# Designing a minibinder against the bacterial thiol-disulfide oxidoreductase ResA

Target sequence: MVLSFGNIGNPFWTREVQFLEKLHQQYASKGVVIVAVALDADRQAVKAFVEKYKLTLPVTVDNEKLTGAELYRVTALPTTIFTDRAHKVTLRQIGFSKQHEKLFEQEIQKLAQ

Starting binder sequence: MTVKEIRELMRKLLNVREPPSREEAEDILRTLEEEYEKAEGDIRDKIENAITIAKAMLKSMEN

Predicted structure:
């Protein structure tokens, strides 16, 4: 499972989520589940973001940190948590840039096995 | 259902030290889905978010 935590106003998270959308389309049939968790309070703004970038991966609005940000101690954004099928954290990545795309794809390939 | 109850269910679902069994995760999802049907407004939206995470976790357990 992959949980990406961020805010819709963050351009690094915007780039990450568009990249995760590509991986979602490629790996969803291989048992890899990717969720984008927006920590924003404005549900309508998040809905507009989903529509703007044509996102098909699950996107949640969780400003109260009910769905993982507390448990994974997410303090900086974006932060992405990768877990295996035994729910063990295999990668915790703080931040996102182009150099991290290969890292994410390699980790998702391992989780797809 | 209250925010506190949702938080407690999510703590059980996402527990790293004592991960739920598949059956326990299914029971959590069933509880959330039942409460979703009764709920309105902001709490319904929070339950929907929790359902999304519970389904993602159960799907990851299938493989």
């Amino acid at each position: 499972m992959v949980l990406s935590f961020g805010n819709i106003g963050n351009p690094f998270w915007t780039r990450e989520v568009q990249f995760l959308e590509k991986l979602h389309q490629q790996y969803a049939s291989k048992g890899v589940v990717i969720v984008a968790v927006a920590l924003d309070a404005d549900r309508q703004a998040v809905k507009a973001f989903v529509e703007k970038y044509k996102l098909t991966l699950p996107v949640t609005v969780d400003n109260e940190k009910l769905t993982g940000a507390e448990l994974y101690r997410v303090t900086a954004l974006p932060t992405t948590i990768f877990t295996d099928r035994a729910h063990k954290v295999t990668l915790r990545q703080i931040g996102f840039s182009k150099q991290h795309e290969k890292l994410f794809e390699q980790e998702i390939q391992k989780l797809a096995q | 259902m209250t925010v506190k109850e949702i938080r407690e269910l999510m703590r059980k679902l996402l527990n790293v030290r004592e991960p739920p069994s598949r059956e326990e995760a299914e029971d959590i999802l069933r509880t959330l889905e039942e409460e979703y049907e009764k709920a309105e407004g902001d709490i319904r939206d929070k339950i929907e978010n929790a359902i999304t995470i519970a389904k993602a976790m159960l799907k990851s357990m299938e493989n």

All structures and binding effects described here are predicted by computation, not measured in a laboratory.

## 1. Arg7 to His, Ile53 to Thr, Ala56 to Leu

How do these three binder mutations affect the predicted favourability of binding?

It falls sharply, and no reliable bound arrangement emerges. In the starting design, Arg7 pairs with target Glu70, Ile53 rests against target Val35 and Thr67, and Ala56 meets target Val33. Lost charge, lost nonpolar surface or added bulk could each be responsible. The starting design remains the parent sequence, the best so far, from which the next variant is made.

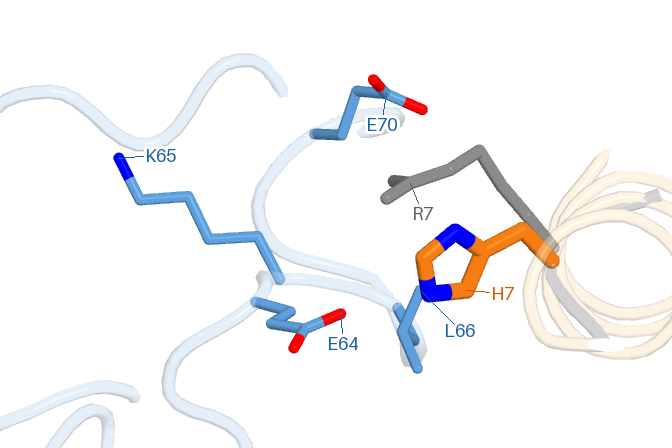
Binder Arg7 (gray) to His (orange), overlaid on the earlier pose, with target Glu64, Lys65, Leu66 and Glu70 in blue. Only one of the repeated predictions is pictured each time, with dashes for its possible hydrogen bonds; the text follows the consensus of the predictions, so the two can differ.

## 2. Leu13 to Val, Asn49 to His, Ser60 to Asn

Is this variant predicted to bind worse than the parent sequence?

No, far better, and all three mutations are carried forward. Asn49 hydrogen-bonds to the backbone of target Val61, whereas His49 bonds to target Thr60 and Thr67 and lies against Val61, Asp62 and Leu66. Ser60 only grazes the target, while Asn60 bonds to its backbone at Met1 and Asp84. Position 13 makes no lasting contact either way, so the two longer polar side chains probably supply the gain, though neither is tested alone.

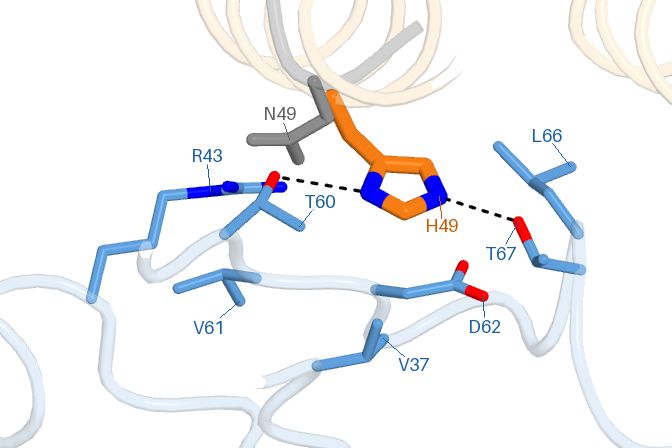
Binder Asn49 to His, with target Thr60, Val61, Asp62, Leu66 and Thr67.

## 3. Ile6 to Gln, Ala56 to Ser, Asn63 to Gln

Is this variant an improvement over the parent sequence?

No, it is a large step backward in predicted binding. Gln6 loses a faint contact with target Leu66, Ser56 skims target Met1, Val33 and Val35 as alanine does, and Gln63 touches target Gly31 as well as Arg85. These small shifts explain little, although polar groups at two formerly nonpolar helix positions may be costly to bury.

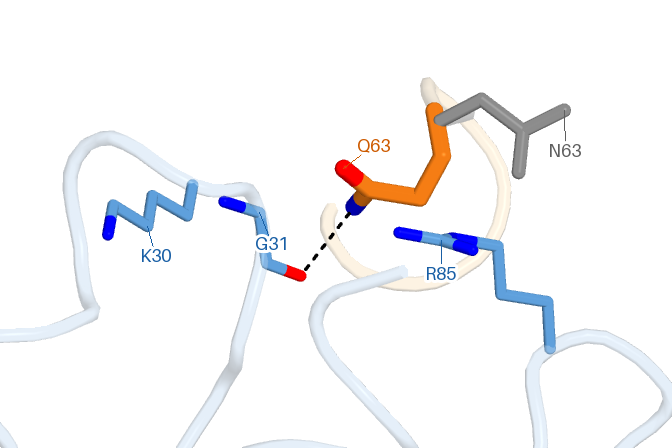
Binder Asn63 to Gln, with target Lys30, Gly31 and Arg85.

## 4. Met57 to Ala

What does this mutation do to the computed favourability of binding?

It goes up, and Ala57 joins the parent sequence. Met57 leans on target His87, which alanine hardly reaches. Binder Leu14 and Val16 now settle against that histidine, and Val16 also meets target Lys88. Removing the long side chain may let these residues approach, outweighing two hydrogen bonds lost elsewhere.

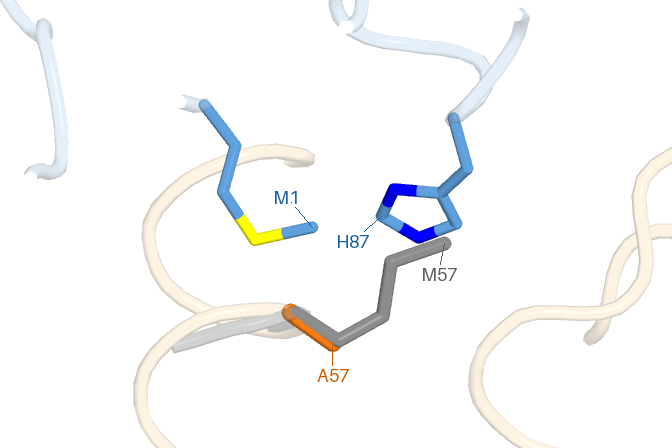
Binder Met57 to Ala, with target Met1 and His87.

## 5. Ala56 to Leu

Is the Leu56 variant worse at binding than the parent sequence?

Yes, it is predicted to be much worse. Alanine sits lightly on the target, while leucine presses against its Val33, Val35 and Pro58. That looks like a good hydrophobic match, but binder Met10 loses contact with target Leu66 and Thr67. The extra bulk may shift how the whole binder sits.

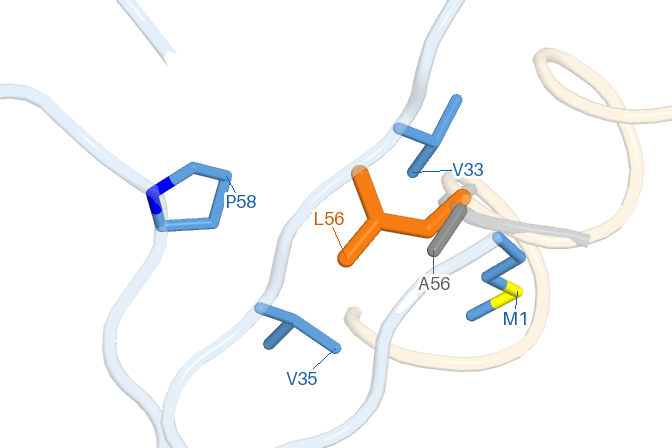
Binder Ala56 to Leu, with target Met1, Val33, Val35 and Pro58.

## 6. Ala57 to Gln, Asn60 to Phe

Does this pair improve on the parent sequence?

No, modelled binding is far weaker. Gln57 gains a hydrogen bond to target His87, and Phe60 spreads over target Met1, Val33, Asp84 and Arg85. A phenyl ring, however, cannot replace asparagine's hydrogen bonds to target Met1, Asp84 and His87. Their loss is a plausible cause, as is renewed bulk at position 57.

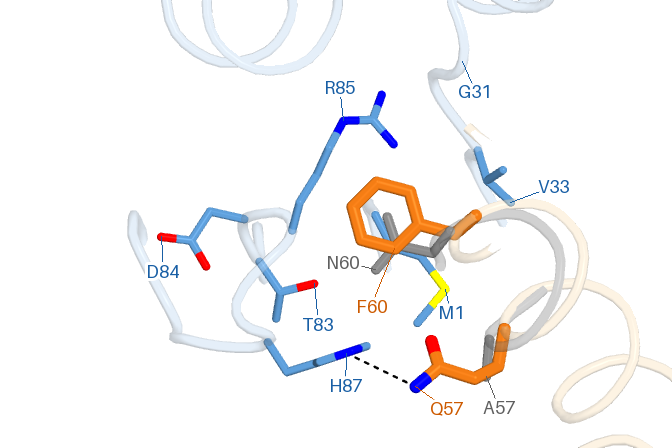
Binder Asn60 to Phe and Ala57 to Gln, with target Met1, Val33, Asp84, Arg85 and His87.

## 7. Leu14 to Ser, Lys46 to Phe, His49 to Asn

How does the predicted favourability of binding respond to these mutations?

It drops steeply, and the binder cannot be placed with confidence. In the parent sequence, Leu14 touches target Tyr72 and His87, Lys46 lies along target Glu64 and Leu66, and His49 bonds to target Thr60, Asp62 and Thr67. Undoing His49 is a natural suspect, but three contact sites change together.

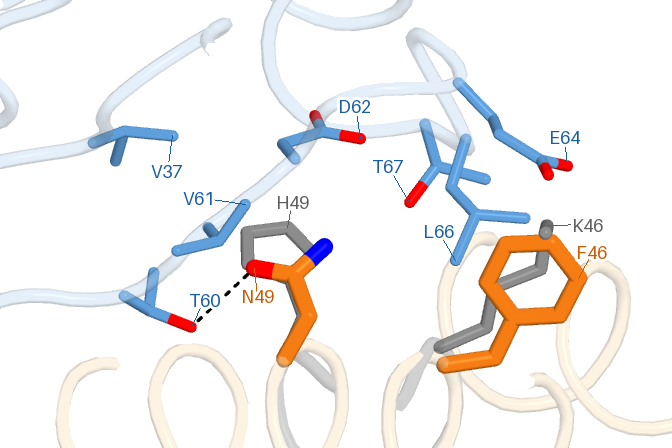
Binder His49 to Asn and Lys46 to Phe, with target Thr60, Asp62, Glu64, Leu66 and Thr67.

## 8. Ile6 to Trp, Asn63 to Arg

Is this variant expected to bind less well than the parent sequence?

Yes, by a wide margin. Trp6 reaches target Leu66, and Arg63 bonds to the backbone of target Gln113. Yet position 63 loses its backbone hydrogen bond to target Arg85 and puts a positive charge beside it. That repulsion may contribute, along with binder Leu14 and Val16 coming away from target His87.

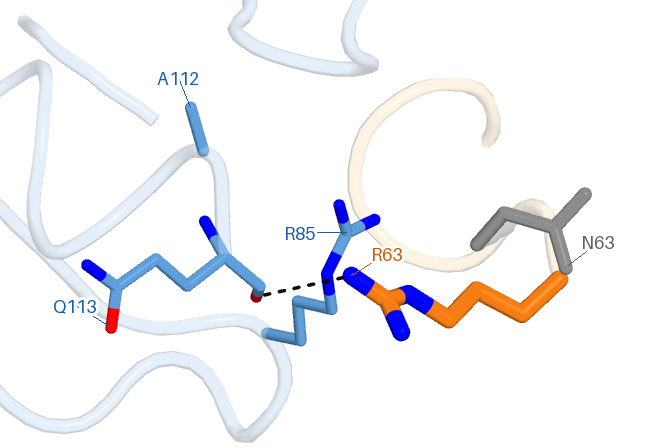
Binder Asn63 to Arg, with target Arg85, Ala112 and Gln113.

## 9. Lys59 to Pro

Is the Pro59 variant a better binder than the parent sequence?

No, it is a major predicted setback. Lys59 rests on target Val33, which proline scarcely touches, and neighbouring binder Asn60 loses its hydrogen bonds to the backbone of target Met1 and Asp84. Proline lacks the backbone NH that a helix relies on, so it probably distorts the turn that positions Asn60.

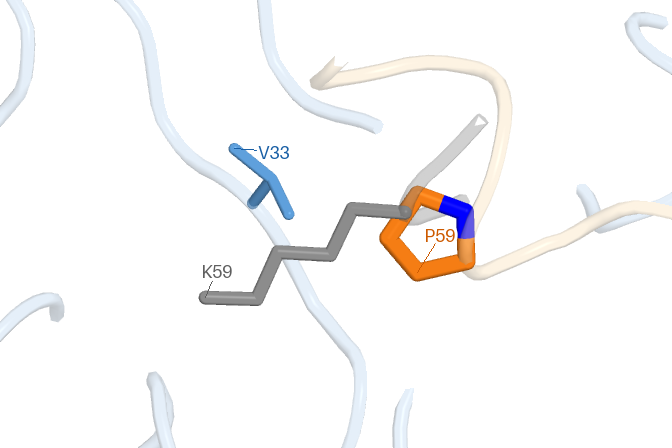
Binder Lys59 to Pro, with target Val33.

## 10. Thr52 to Tyr, Ile53 to Asn, Met61 to Ser

What happens to the computed favourability of binding with these changes?

It goes down greatly, leaving no dependable model of the complex. In the parent sequence, Thr52 sits against target Thr60, Ile53 brushes target Leu3, Val37 and Thr67, and Met61 grazes target Arg85 and His87. Tyrosine may be too large, or asparagine too polar for its surroundings.

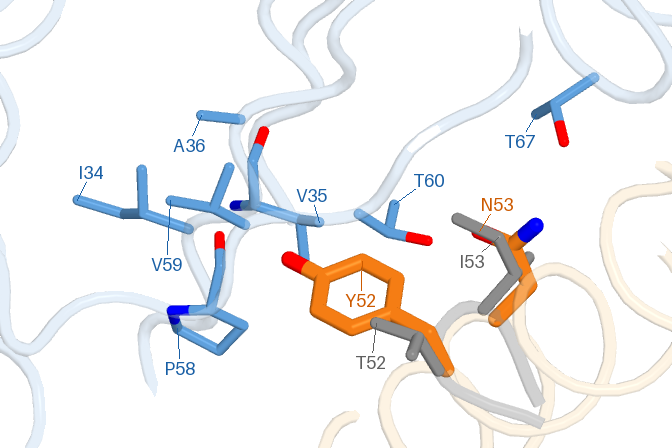
Binder Thr52 to Tyr and Ile53 to Asn, overlaid on the earlier pose, with target Val35, Pro58, Thr60 and Thr67.

## 11. Asp42 to Glu, Asp45 to Val, Ile53 to Asp

Does this variant fare worse than the parent sequence?

Yes, predicted binding is far worse, with no clear docking position. Asp42 has no stable target contact to lose, but valine cannot keep the salt bridge between Asp45 and target Arg43. Asp53 would also bring a charge near target Leu3 and Val37, where shedding water is likely to be costly.

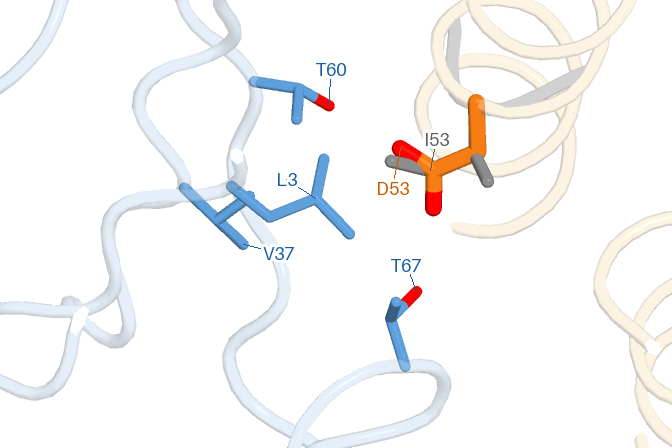
Binder Ile53 to Asp, overlaid on the earlier pose, with target Leu3, Val37, Thr60 and Thr67.

## 12. Arg11 to Lys, Leu14 to Lys, Met61 to Tyr

Do these mutations improve predicted binding over the parent sequence?

No, they set it back a long way. Lys14 adds hydrogen bonds to target Tyr72 and His87, but Lys11 loses the salt bridge to target Glu70, and Tyr61 finds no steady partner. Binder Asn60 also lets go of the target backbone at Met1 and Asp84, which may cost more than the new bonds return.

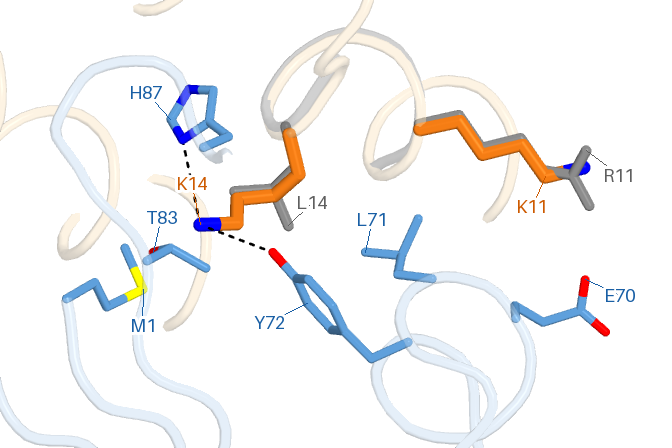
Binder Leu14 to Lys and Arg11 to Lys, with target Glu70, Leu71, Tyr72 and His87.

## 13. Asn15 to Ser, Val16 to Gly

How do these loop mutations affect the predicted favourability of binding?

It rises, and both enter the parent sequence. Gly16 gives up valine's packing against target His87 and Lys88, while Ser15 comes just within reach of target Ala86 and His87. Elsewhere, the backbone of binder Ala57 bonds to that histidine and binder Met61 rests against it, although binder Met10 and Arg11 lose contacts. A smaller, more flexible loop may let the third helix settle better, but the contacts leave the cause uncertain.

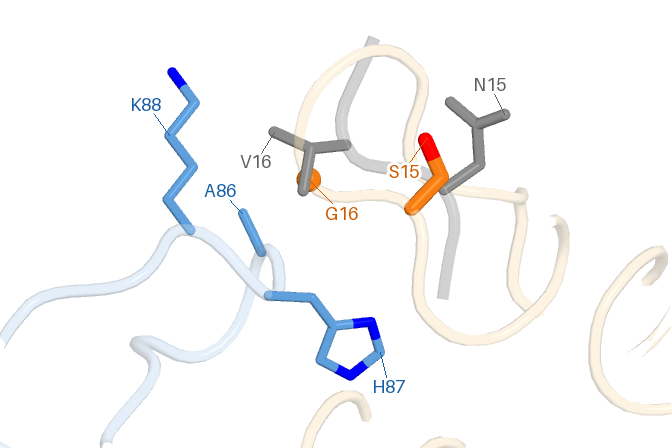
Binder Val16 to Gly and Asn15 to Ser, with target Ala86, His87 and Lys88.

## 14. Arg11 to Lys, Glu48 to Asp, Asn63 to Gln

Is this variant a poorer binder than the parent sequence?

No, the two are predicted to be comparable, and the parent sequence stays. Lys11 keeps the contact with target Leu71 and pairs with Glu70, while Asp48 preserves the salt bridge to target Arg43. Gln63 lies against target Gly31 and Arg85, without the earlier backbone hydrogen bond. Each mutation conserves charge and polarity, which probably explains the tolerance.

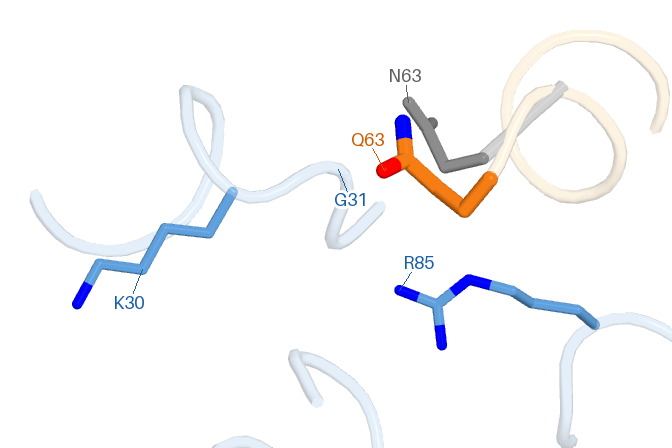
Binder Asn63 to Gln, with target Lys30, Gly31 and Arg85.

## 15. Arg7 to Gln

Is the Gln7 variant an advance on the parent sequence?

No, its modelled binding is on par, and it is not kept. Glutamine still rests on target Leu66 but loses arginine's salt bridge to target Glu70. That ion pair appears to add little, perhaps because water competes well for both charges.

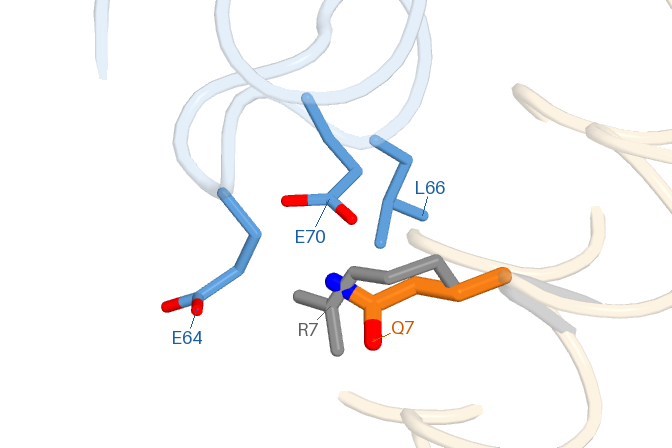
Binder Arg7 to Gln, with target Glu64, Leu66 and Glu70.

## 16. Met10 to Phe, Ala56 to Arg

Which way does this pair move the computed favourability of binding?

Far downward, and no trustworthy complex is found. In the parent sequence, Met10 lightly touches target Leu66, Thr67 and Leu71, and Ala56 skims target Met1, Val33 and Val35. Arginine would bring bulk and charge to a nonpolar spot where even leucine is disfavoured, though the rigid Phe10 ring may also interfere.

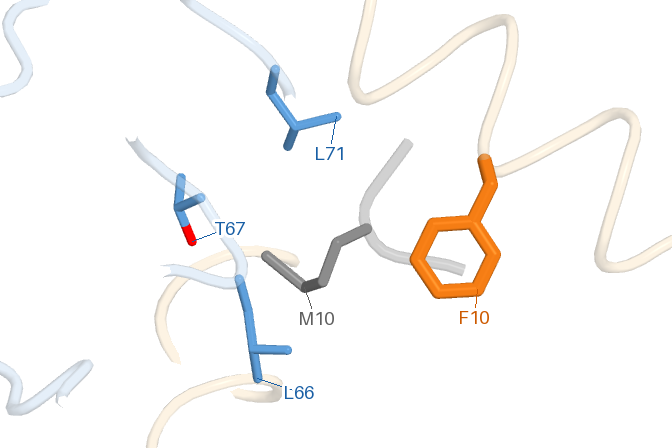
Binder Met10 to Phe, overlaid on the earlier pose, with target Leu66, Thr67 and Leu71.

## 17. Arg7 to Phe, Lys59 to Glu

Is this variant predicted to bind worse than the parent sequence?

No, about equally, and the parent sequence is retained. Phe7 trades the salt bridge with target Glu70 for packing across Leu66, Glu70 and Leu71. Glu59 touches target Val33 just as lysine does. Set beside the proline result, this suggests that helix geometry matters more than charge at position 59.

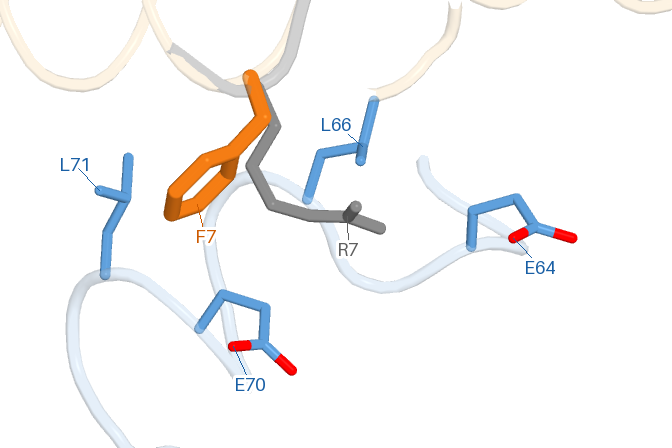
Binder Arg7 to Phe, with target Glu64, Leu66, Glu70 and Leu71.

## 18. Met10 to Leu, Ile53 to Lys, Met61 to Gln

Does this variant improve on the parent sequence?

No, predicted binding is much poorer, and the binder's placement is unresolved. In the parent sequence, Met10 makes only light contact, Ile53 rests on target Thr67, and Met61 on target His87. Every variant with a polar or charged residue at position 53 lacks a reliable complex, which points to Lys53, although that position never changes alone.

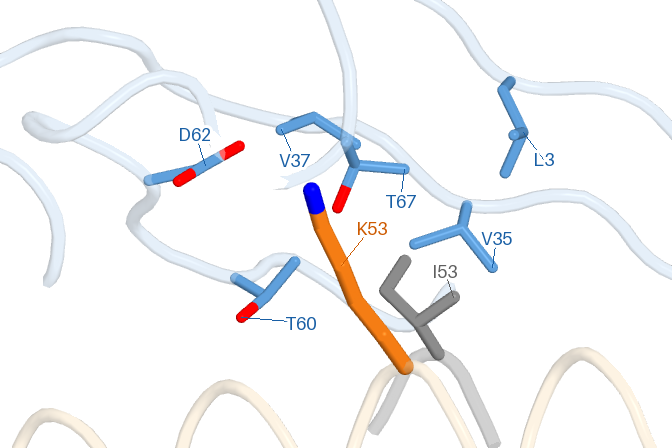
Binder Ile53 to Lys, overlaid on the earlier pose, with target Leu3, Val35, Val37 and Thr67.

## 19. Ser15 to Arg, Lys46 to Met, His49 to Tyr

How is the predicted favourability of binding affected by these mutations?

It goes down, so they are not kept. Arg15 and Met46 make the same contacts as the residues they replace. Tyr49 covers more of the target, including Val37, and keeps the hydrogen bonds to target Asp62 and Thr67, but not to Thr60. Binder Glu48 also loses its salt bridge to target Arg43. The larger ring may fit this polar site less precisely than histidine.

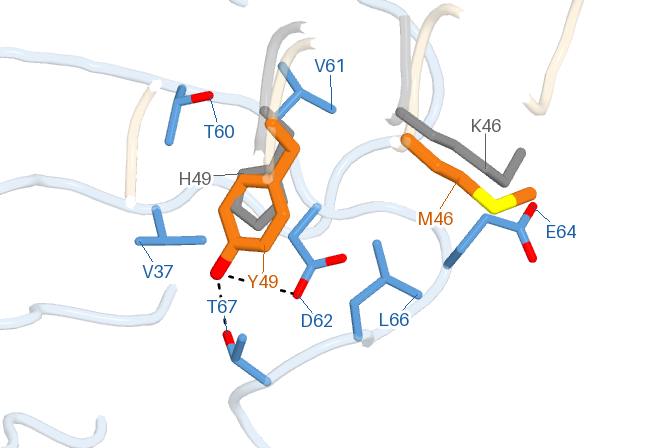
Binder His49 to Tyr and Lys46 to Met, with target Val37, Thr60, Asp62, Glu64, Leu66 and Thr67.

## Which design comes out best?

Variant 13 does, with predicted binding far better than the starting design and a confidently modelled interface. It carries Leu13 to Val, Asn15 to Ser, Val16 to Gly, Asn49 to His, Met57 to Ala and Ser60 to Asn.

Final binder sequence: MTVKEIRELMRKVLSGREPPSREEAEDILRTLEEEYEKAEGDIRDKIEHAITIAKAALKNMEN

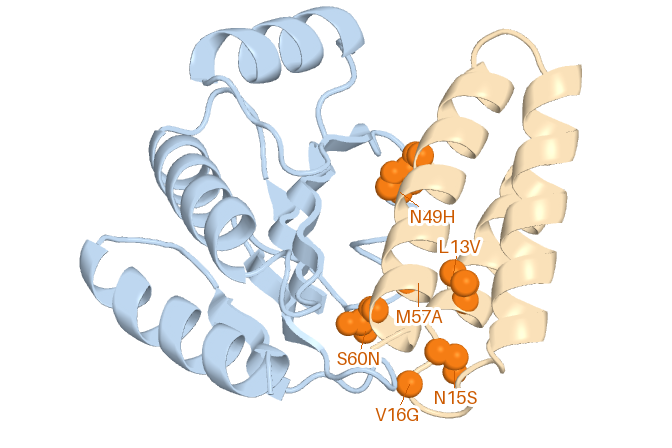
The final complex, with the target pale blue, the binder pale orange and side chains that differ from the start as orange spheres.

## What does ResA want from a binder?

The predictions favour an interface carried mainly by the binder's third helix, with two apparent polar anchors. His49 hydrogen-bonds to target Thr60, Asp62 and Thr67, and Asn60 to target His87 and the backbone of Met1 and Asp84. Between them, the preferred residues are hydrophobic Ile53 and small alanines at 56 and 57. Acidic residues at binder positions 45 and 48 pair with target Arg43, and a Ser15 and Gly16 loop is favoured near target His87. Binder positions 7 and 59 allow more variety, while 11, 48 and 63 accept conservative changes.

The predictions argue most directly against bulk at binder position 56 and proline at 59. Combined mutations also suggest avoiding polar or charged residues at 53, replacement of either anchor, and positive charge beside target Arg85. A larger side chain with more local contacts can still weaken predicted binding, so each mutation is best judged across the whole interface.